# Design review of a minibinder against an Actinomycetes HTH cro/C1-type protein

The starting design was a 66-residue helical minibinder that lay with its second and third helices against a mostly helical face of an HTH cro/C1-type domain-containing protein from Actinomycetes.

Target sequence: MILLRRLLGDVLRRQRQRQGRTLREVSSSARVSLGYLSEVERGQKEASSELLSSICDALDVRMSELMREVSDELALAELAESAASDAVPAPMRPVLNPLSVTSVTSVPEERVTIKAPTEAVDVVAA

Starting binder: SSAEIERRFEELERMAEALSGDPEVKAAGRFALRVGRRLSRAGRIPEDDIRWFLDIMEDVLRRAAQ

A model of the two together, with the target as the first chain:
Amino acid sequence: MILLRRLLGDVLRRQRQRQGRTLREVSSSARVSLGYLSEVERGQKEASSELLSSICDALDVRMSELMREVSDELALAELAESAASDAVPAPMRPVLNPLSVTSVTSVPEERVTIKAPTEAVDVVAA
Amino acid sequence: SSAEIERRFEELERMAEALSGDPEVKAAGRFALRVGRRLSRAGRIPEDDIRWFLDIMEDVLRRAAQ
């Protein structure tokens, strides 16, 4: 499961830290409490679009830049979750080398069909 | 519901495609919606988070269209 408020909080924290600013400086400029901004950065609060706009203004960051970074984090989280949840062993052989031995450790998805060319069992050799 | 969420993604994607005044927001919006929609269909994002994401994206796109 991917928690978007965590990703957004991470992006906001990085932007603030990149600028060398404290929670107090940014919260004061955005006119939100320090505690509220801290909770947003930790993914404990779902900030409204109005509050996000105020925080972005305080950070001098465009909303479009924020959303792009969130999207990048989404894509990374998708890859990480897929790798963590997939119990199917990553192929020991990252690509099918035609010279490889015929021993089968995993069945190619398509190769399980009986009527496909039967090279599959010996396909590890392919 | 899943159908409601899918309809909101379609609507916001149309809003992003129609955007003409801010190409950066258009590009970022289209990318974010594509990734979010893919993960939503895969069941990898809690529904409450998807609704929050859609609320944010709608506001971003509406402001850019002003």

From helix 3, binder W52, F53, I56, M57 and V60 covered a hydrophobic surface that included target L4, L8, L52, M63 and M67. Helix 2 followed the target helix from S64 to E78. Salt bridges joined binder D22 and E24 to target R62, binder R38 to target E78, and binder D49 to target R5.

All structures and effects of edits were computed predictions, not measurements. Each mutant was made from the best binder so far, called the parent, and compared with it.

## D22Q+F31H

The predicted binding of D22Q+F31H was on par with the parent's. Loop residue 22 exchanged its salt bridge to target R62 for a hydrogen bond. In helix 2, H31 still rested on target S71 and added a hydrogen bond to target D72. The changes may have offset each other, and neither was kept.

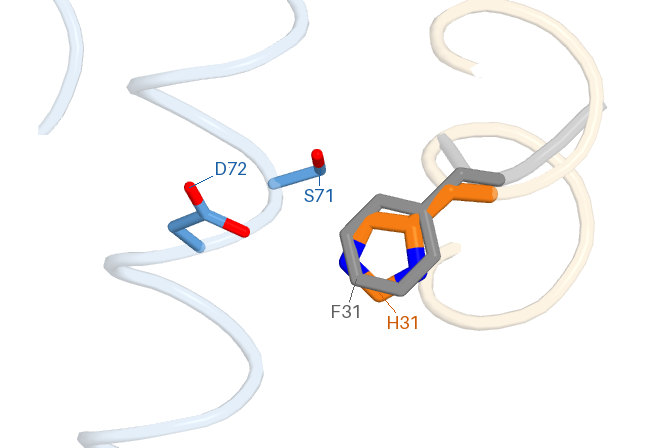
F31H beside target S71 and D72, with the old side chain gray, the new one orange and target residues blue. In every panel, a dashed line is a polar contact in that particular model; some don't hold up in repeat predictions, and the text doesn't count them.

## W52E+D59F

Modelling W52E+D59F suggested much better binding. In helix 3, W52 had lain against target L4, R5, L8 and E46; glutamate instead formed a salt bridge with target R5, near the like charge of target E46. F59 reached beyond target S49 to L52, S53 and C56, and the binder shifted. Burying an aromatic ring in place of an acid plausibly helped, although neither edit was isolated. This mutant became the parent.

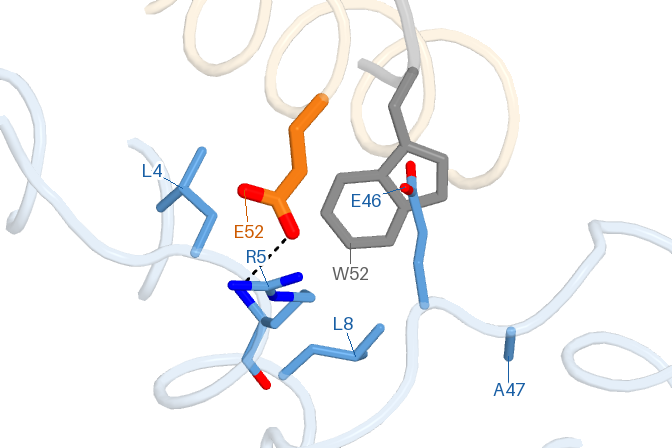
W52E with target L4, R5, L8, E46 and A47.

## L39Y+A42Q

Once L39Y+A42Q was introduced, the design became a far weaker predicted binder. In helix 2, L39 had leaned on target E81, which A42 only grazed. Larger side chains may have crowded this end, but the mutant could not be placed reliably on the target. Both edits were dropped.

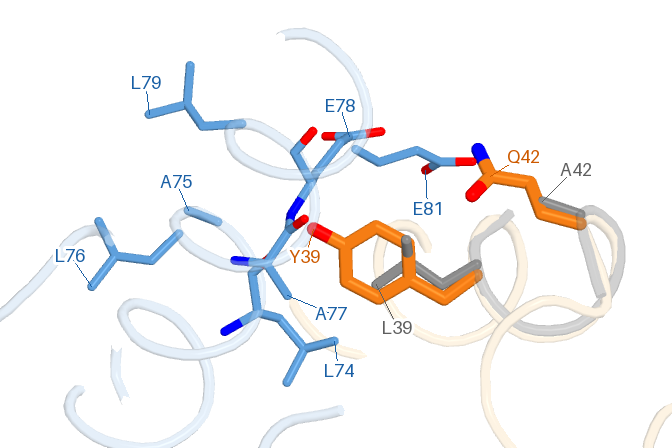
L39Y+A42Q laid onto the parent's pose, near target L74, E78 and E81.

## F31Y

F31Y greatly weakened the modelled interaction. Either ring at this helix 2 position lay against target A75, and the only loss was between binder A32 and target S71. The contacts did not explain so large a penalty for a hydroxyl group. F31 stayed.

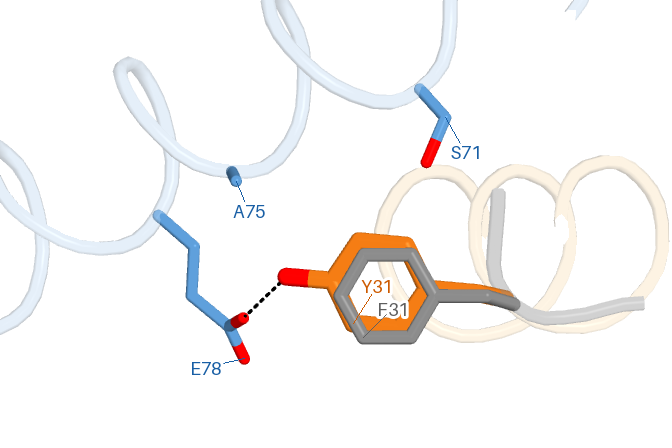
F31Y with target S71, A75 and E78.

## I45V+R63E

Set against the parent, I45V+R63E was predicted to be a much weaker binder. Loop residue I45 had made no lasting contact, whereas R63 in helix 3 had hydrogen-bonded to target S53, touched target C56 and M63, and paired with target D57. Putting an acid opposite that aspartate was the likelier cause, though the mutant gave no dependable pose. It was discarded.

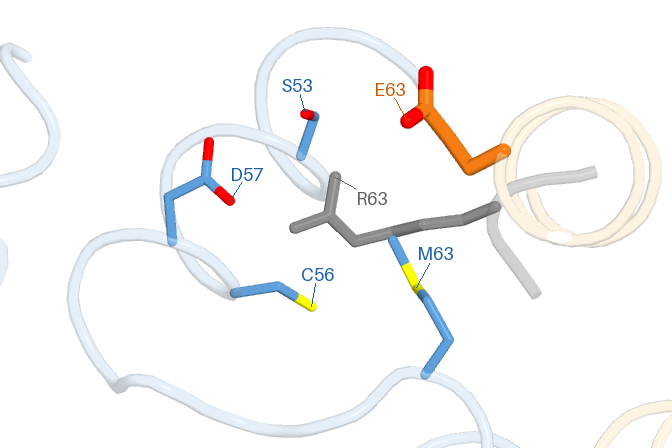
R63E with target S53, C56, D57 and M63.

## A32S

For A32S, computed binding was stronger than the parent's. The alanine in helix 2 had sat against target S71; serine only brushed target M67, V70, S71 and L74, while binder F31 gained contact with target S71. A small polar side chain may have let the helices settle together more favorably. The edit was carried forward.

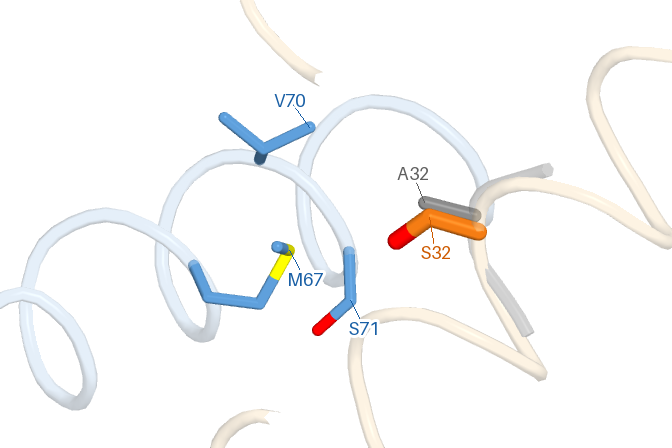
A32S with target M67, V70 and S71.

## V25T+R44K

The prediction for V25T+R44K pointed to much poorer binding. In helix 2, T25 kept target S64 and M67 but lost target M63, and binder F31 left target S71. In the loop, K44 met target E81 as arginine had. A hydroxyl among methionines may have been costly, but the edits were not separated. The parent stood.

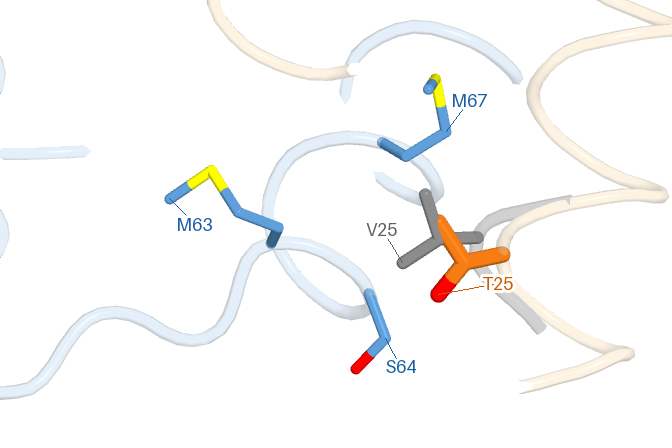
V25T with target M63, S64 and M67.

## L39I+F53A

With L39I+F53A in place, the design was expected to bind far more weakly, and its position became uncertain. Binder L39 had contacted target E78 and E81, while F53 in helix 3 had covered target L4, V70 and L74. Removing that ring probably left a hydrophobic gap. Neither edit was retained.

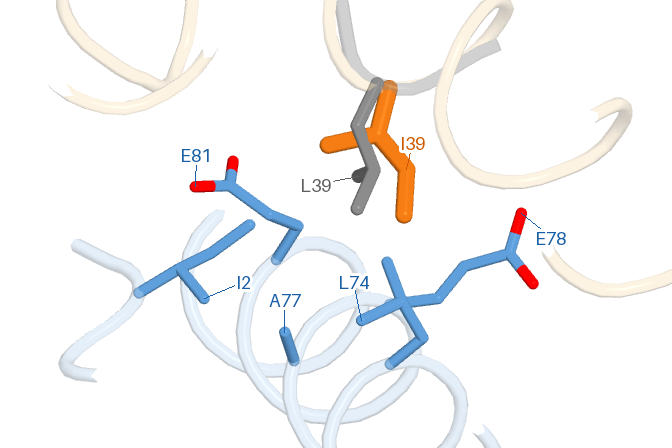
L39I laid onto the parent's pose, with target I2, L74, A77, E78 and E81.

## R44H+F59W

R44H+F59W sharply weakened the predicted interaction. Loop residue H44 still touched target E81. W59 hydrogen-bonded to target S53 and traded target M63 for L66, but binder E24, V25 and F53 lost target S64, M63 and V70, respectively. The larger ring may have displaced neighboring packing, though H44 could have contributed. The parent was kept.

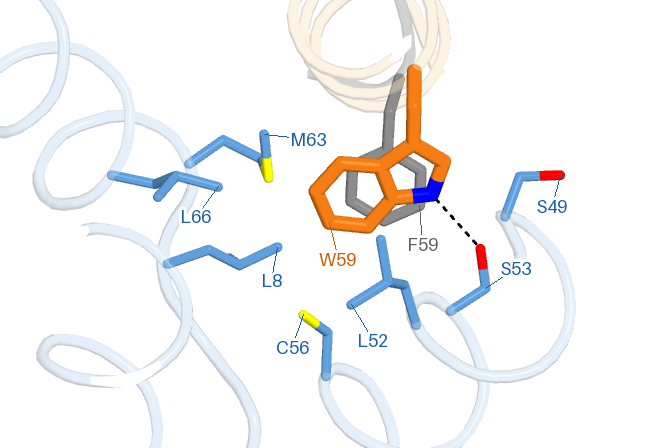
F59W with target S49, L52, S53, C56, M63 and L66.

## S32L+E52I

Compared with the parent, S32L+E52I was a far weaker binder in the model, with no trustworthy pose. Binder S32 had sat close to the target helix, where leucine may not have fitted. Binder E52 had held target R5 through a salt bridge and a hydrogen bond to its backbone, which an isoleucine side chain cannot supply. Both edits were dropped.

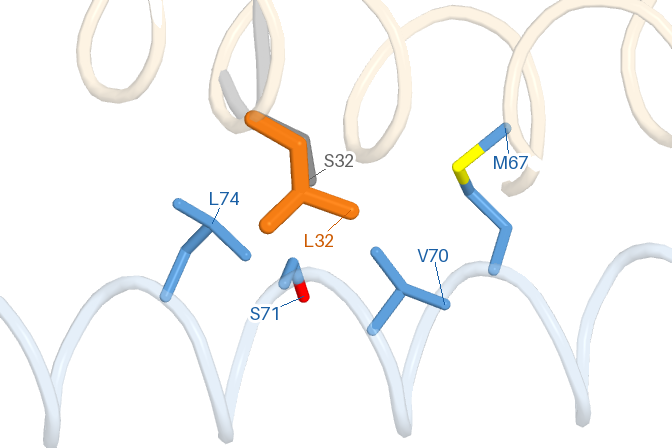
S32L laid onto the parent's pose, with target M67, V70, S71 and L74.

## V60A+A64K

Predicted binding for V60A+A64K was much weaker than the parent's. In helix 3, V60 had nestled against target M63, L66 and M67, with A64 just reaching target M63. The binder moved, leaving A60 and K64 skimming target A83 and D86. Lost hydrophobic bulk, a new charge beside methionine, or both could have dislodged it. The mutant was set aside.

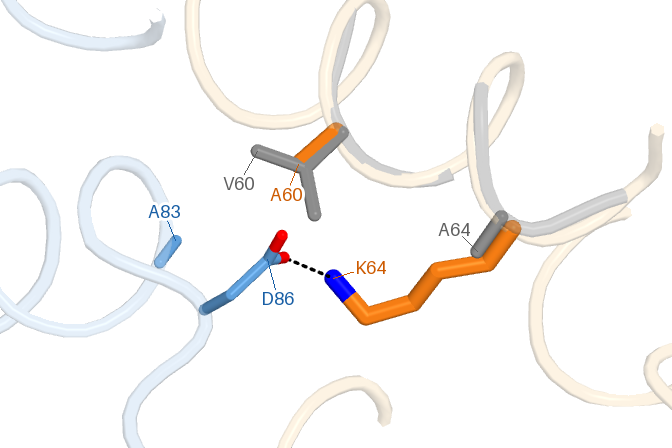
V60A+A64K near target A83 and D86, with the old binder laid onto the new pose.

## V60M

Modelling V60M suggested poorer binding. Methionine kept valine's partners and also reached target V70, but binder F53 lost that residue, and binder E24 lost target S64 and its salt bridge to target R68. In this pose, the longer chain may have competed with binder F53 for space. V60 stayed.

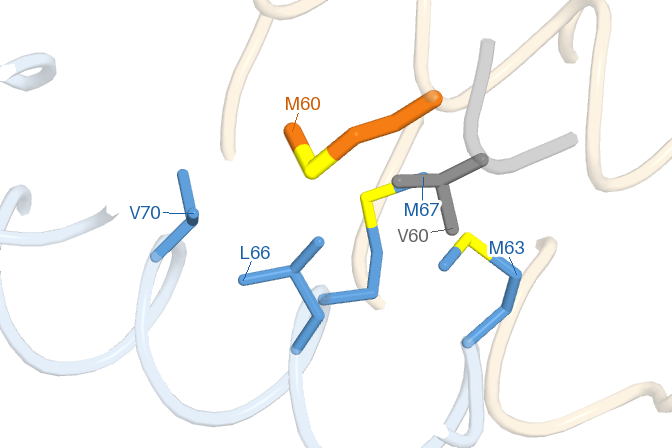
V60M with target M63, L66, M67 and V70.

## L39I+A64M

After L39I+A64M, predicted binding was neither tighter nor weaker. Binder residue 39 exchanged target E78 and E81 for M1, and binder M64 settled on target M63 and M67, while binder E24 and V25 lost contacts. Gains and losses perhaps balanced, and the parent remained. Tolerance of L39I here suggested that F53A had driven the earlier decline.

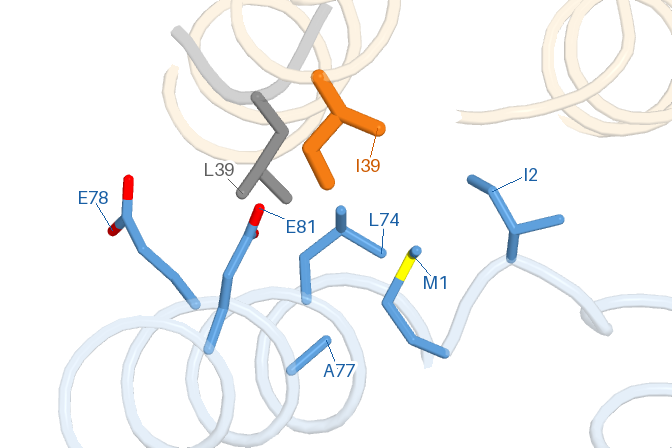
L39I with target M1, I2, L74, E78 and E81.

## S32Y

S32Y severely weakened the computed interaction and left no reliable placement. Serine had fitted close to target M67, V70, S71 and L74, so tyrosine was probably too large for the space between the helices. That reading also fitted the mutant containing S32L. Serine was retained.

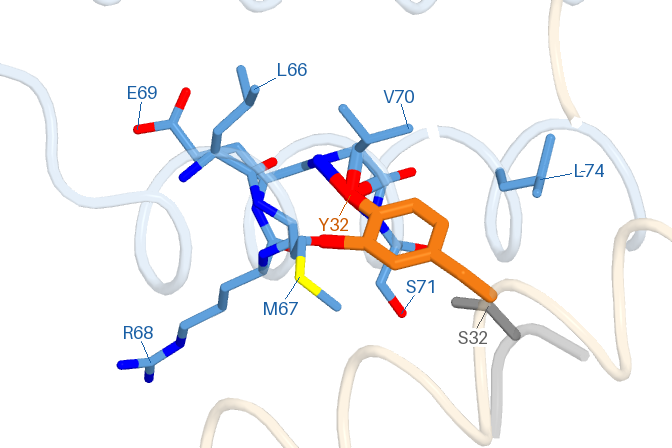
S32Y with target M67, V70, S71 and L74.

## V25I

Set against the parent, V25I was an equivalent predicted binder. Isoleucine in helix 2 met the same target M63, S64 and M67, although binder E24 slipped off target S64. The extra carbon apparently preserved the hydrophobic contact without improving it, and the edit was not adopted.

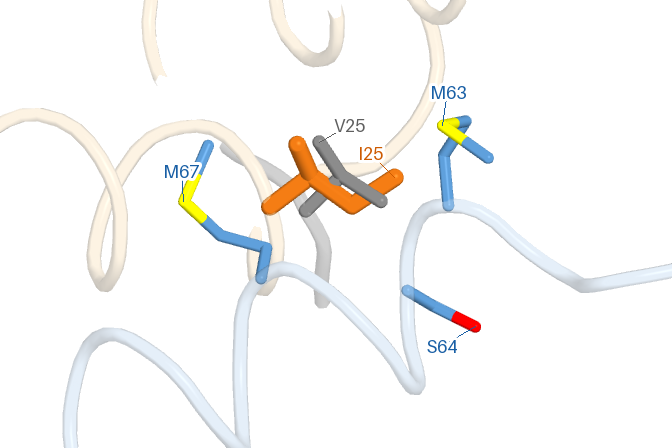
V25I with target M63, S64 and M67.

## R38V+I56F

The modelled binding of R38V+I56F was far weaker than the parent's. Valine in helix 2 could not maintain the salt bridge to target E78, and phenylalanine added bulk in helix 3 where I56 had met target L4. Without a credible pose, the loss could not be assigned to either. Both were dropped.

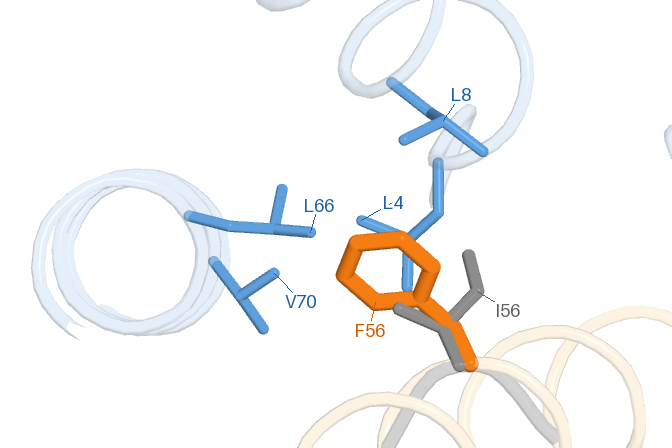
I56F laid onto the parent's pose, with target L4, L8, L66 and V70.

## E52W+V60M

The prediction for E52W+V60M indicated better binding. The restored tryptophan gave up glutamate's salt bridge to target R5, but covered target L4, R5, L8 and E46 and hydrogen-bonded to the backbone of target A47. The pose shifted, binder M60 lay on target M63 and S64, and binder D22 and E24 regained salt bridges to target R62. Since V60M alone had been unfavorable, tryptophan probably supplied the gain or a pose that suited methionine. This mutant became the parent.

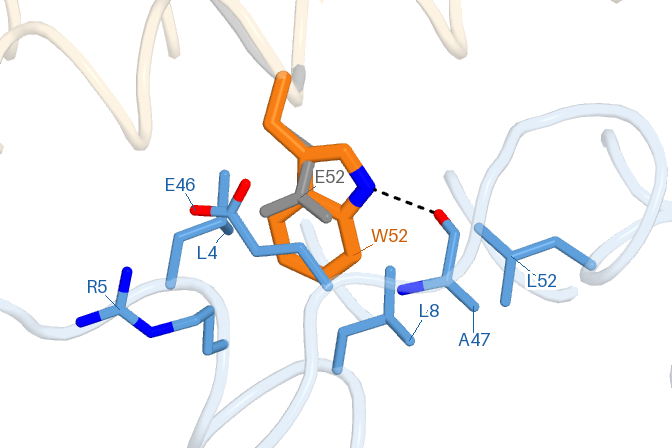
E52W with target L4, R5, L8, E46 and A47, with the old binder laid onto the new pose.

## F31Y with W52 and M60

Introduced into this parent, F31Y made the design neither a tighter nor a weaker predicted binder. The ring stayed on target R68 and S71, and a hydrogen bond replaced its packing against target D72. It had faced target A75 in the earlier mutant, so the changed pose may explain why the hydroxyl was now tolerated. The edit was not kept.

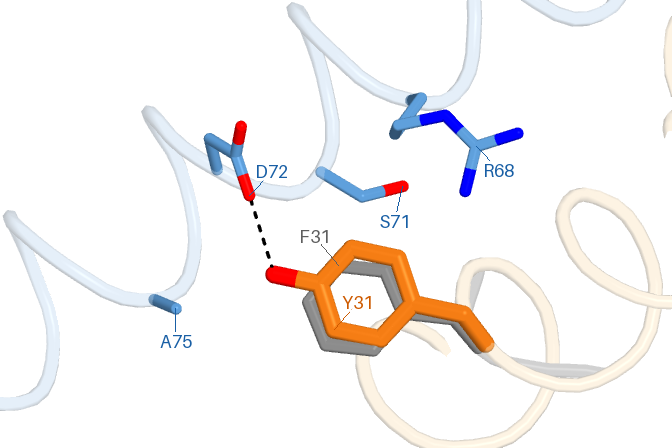
F31Y with target R68, S71, D72 and A75.

## F31Q+I56M

F31Q+I56M greatly weakened the predicted interaction. Binder Q31 hydrogen-bonded to target D72 but lost the ring's packing along the target helix. Binder M56 touched target S48, S49, L52 and M63, giving up target M67 and a backbone hydrogen bond with target S49. Either loss could have mattered, and the parent stood.

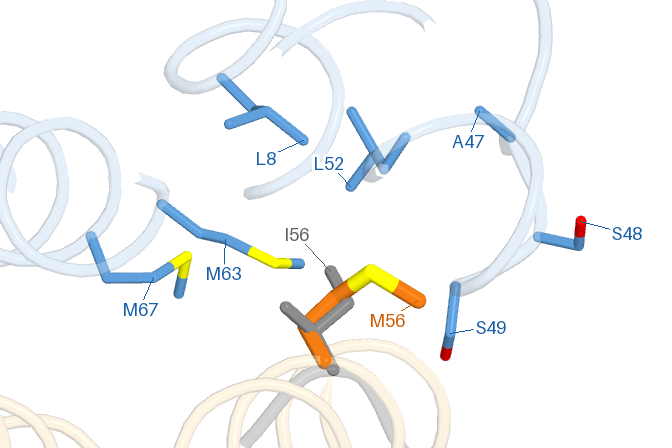
I56M with target S48, S49, L52, M63 and M67.

## A32S+D59F+V60M

The best design overall came from the E52W+V60M mutant. With W52 restored, it differed from the start by A32S+D59F+V60M, and it was predicted to bind far better, through a confidently modelled interface.

Final binder: SSAEIERRFEELERMAEALSGDPEVKAAGRFSLRVGRRLSRAGRIPEDDIRWFLDIMEFMLRRAAQ

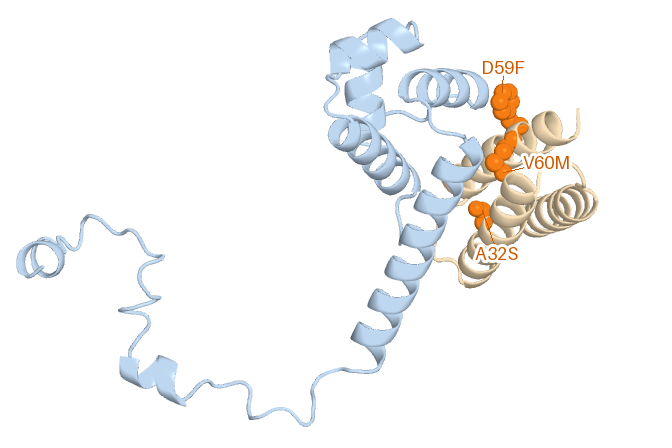
The final complex, with the target pale blue, the binder pale orange and side chains that differ from the start as orange spheres.

The predictions favored a hydrophobic face on binder helix 3. W52 and F53 gathered around target L4, I56 and M57 covered target M67, and F59 lay across target S49, E50, S53 and M63. Position 60 suited valine in one pose, while methionine was carried forward only alongside W52.

On helix 2, they favored an aromatic ring at 31 and a small residue at 32, where serine finally hydrogen-bonded to target S71 and the backbone of target M67. Aliphatic side chains suited binder positions 25 and 39. Around the rim, the preferred design placed acids at 22 and 24 against target R62, D49 against target R5, and arginines at 38, 44 and 63 against target E78, E81 and S53, respectively.

The predictions argued most directly against bulk at binder position 32. Paired edits also cautioned against alanine at 53 or 60, larger rings at 39, 56 or 59, and loss of the positive charge at 38 or 63. New hydrogen bonds did not reliably make up for lost packing, and the same edit could fare differently once the pose had moved.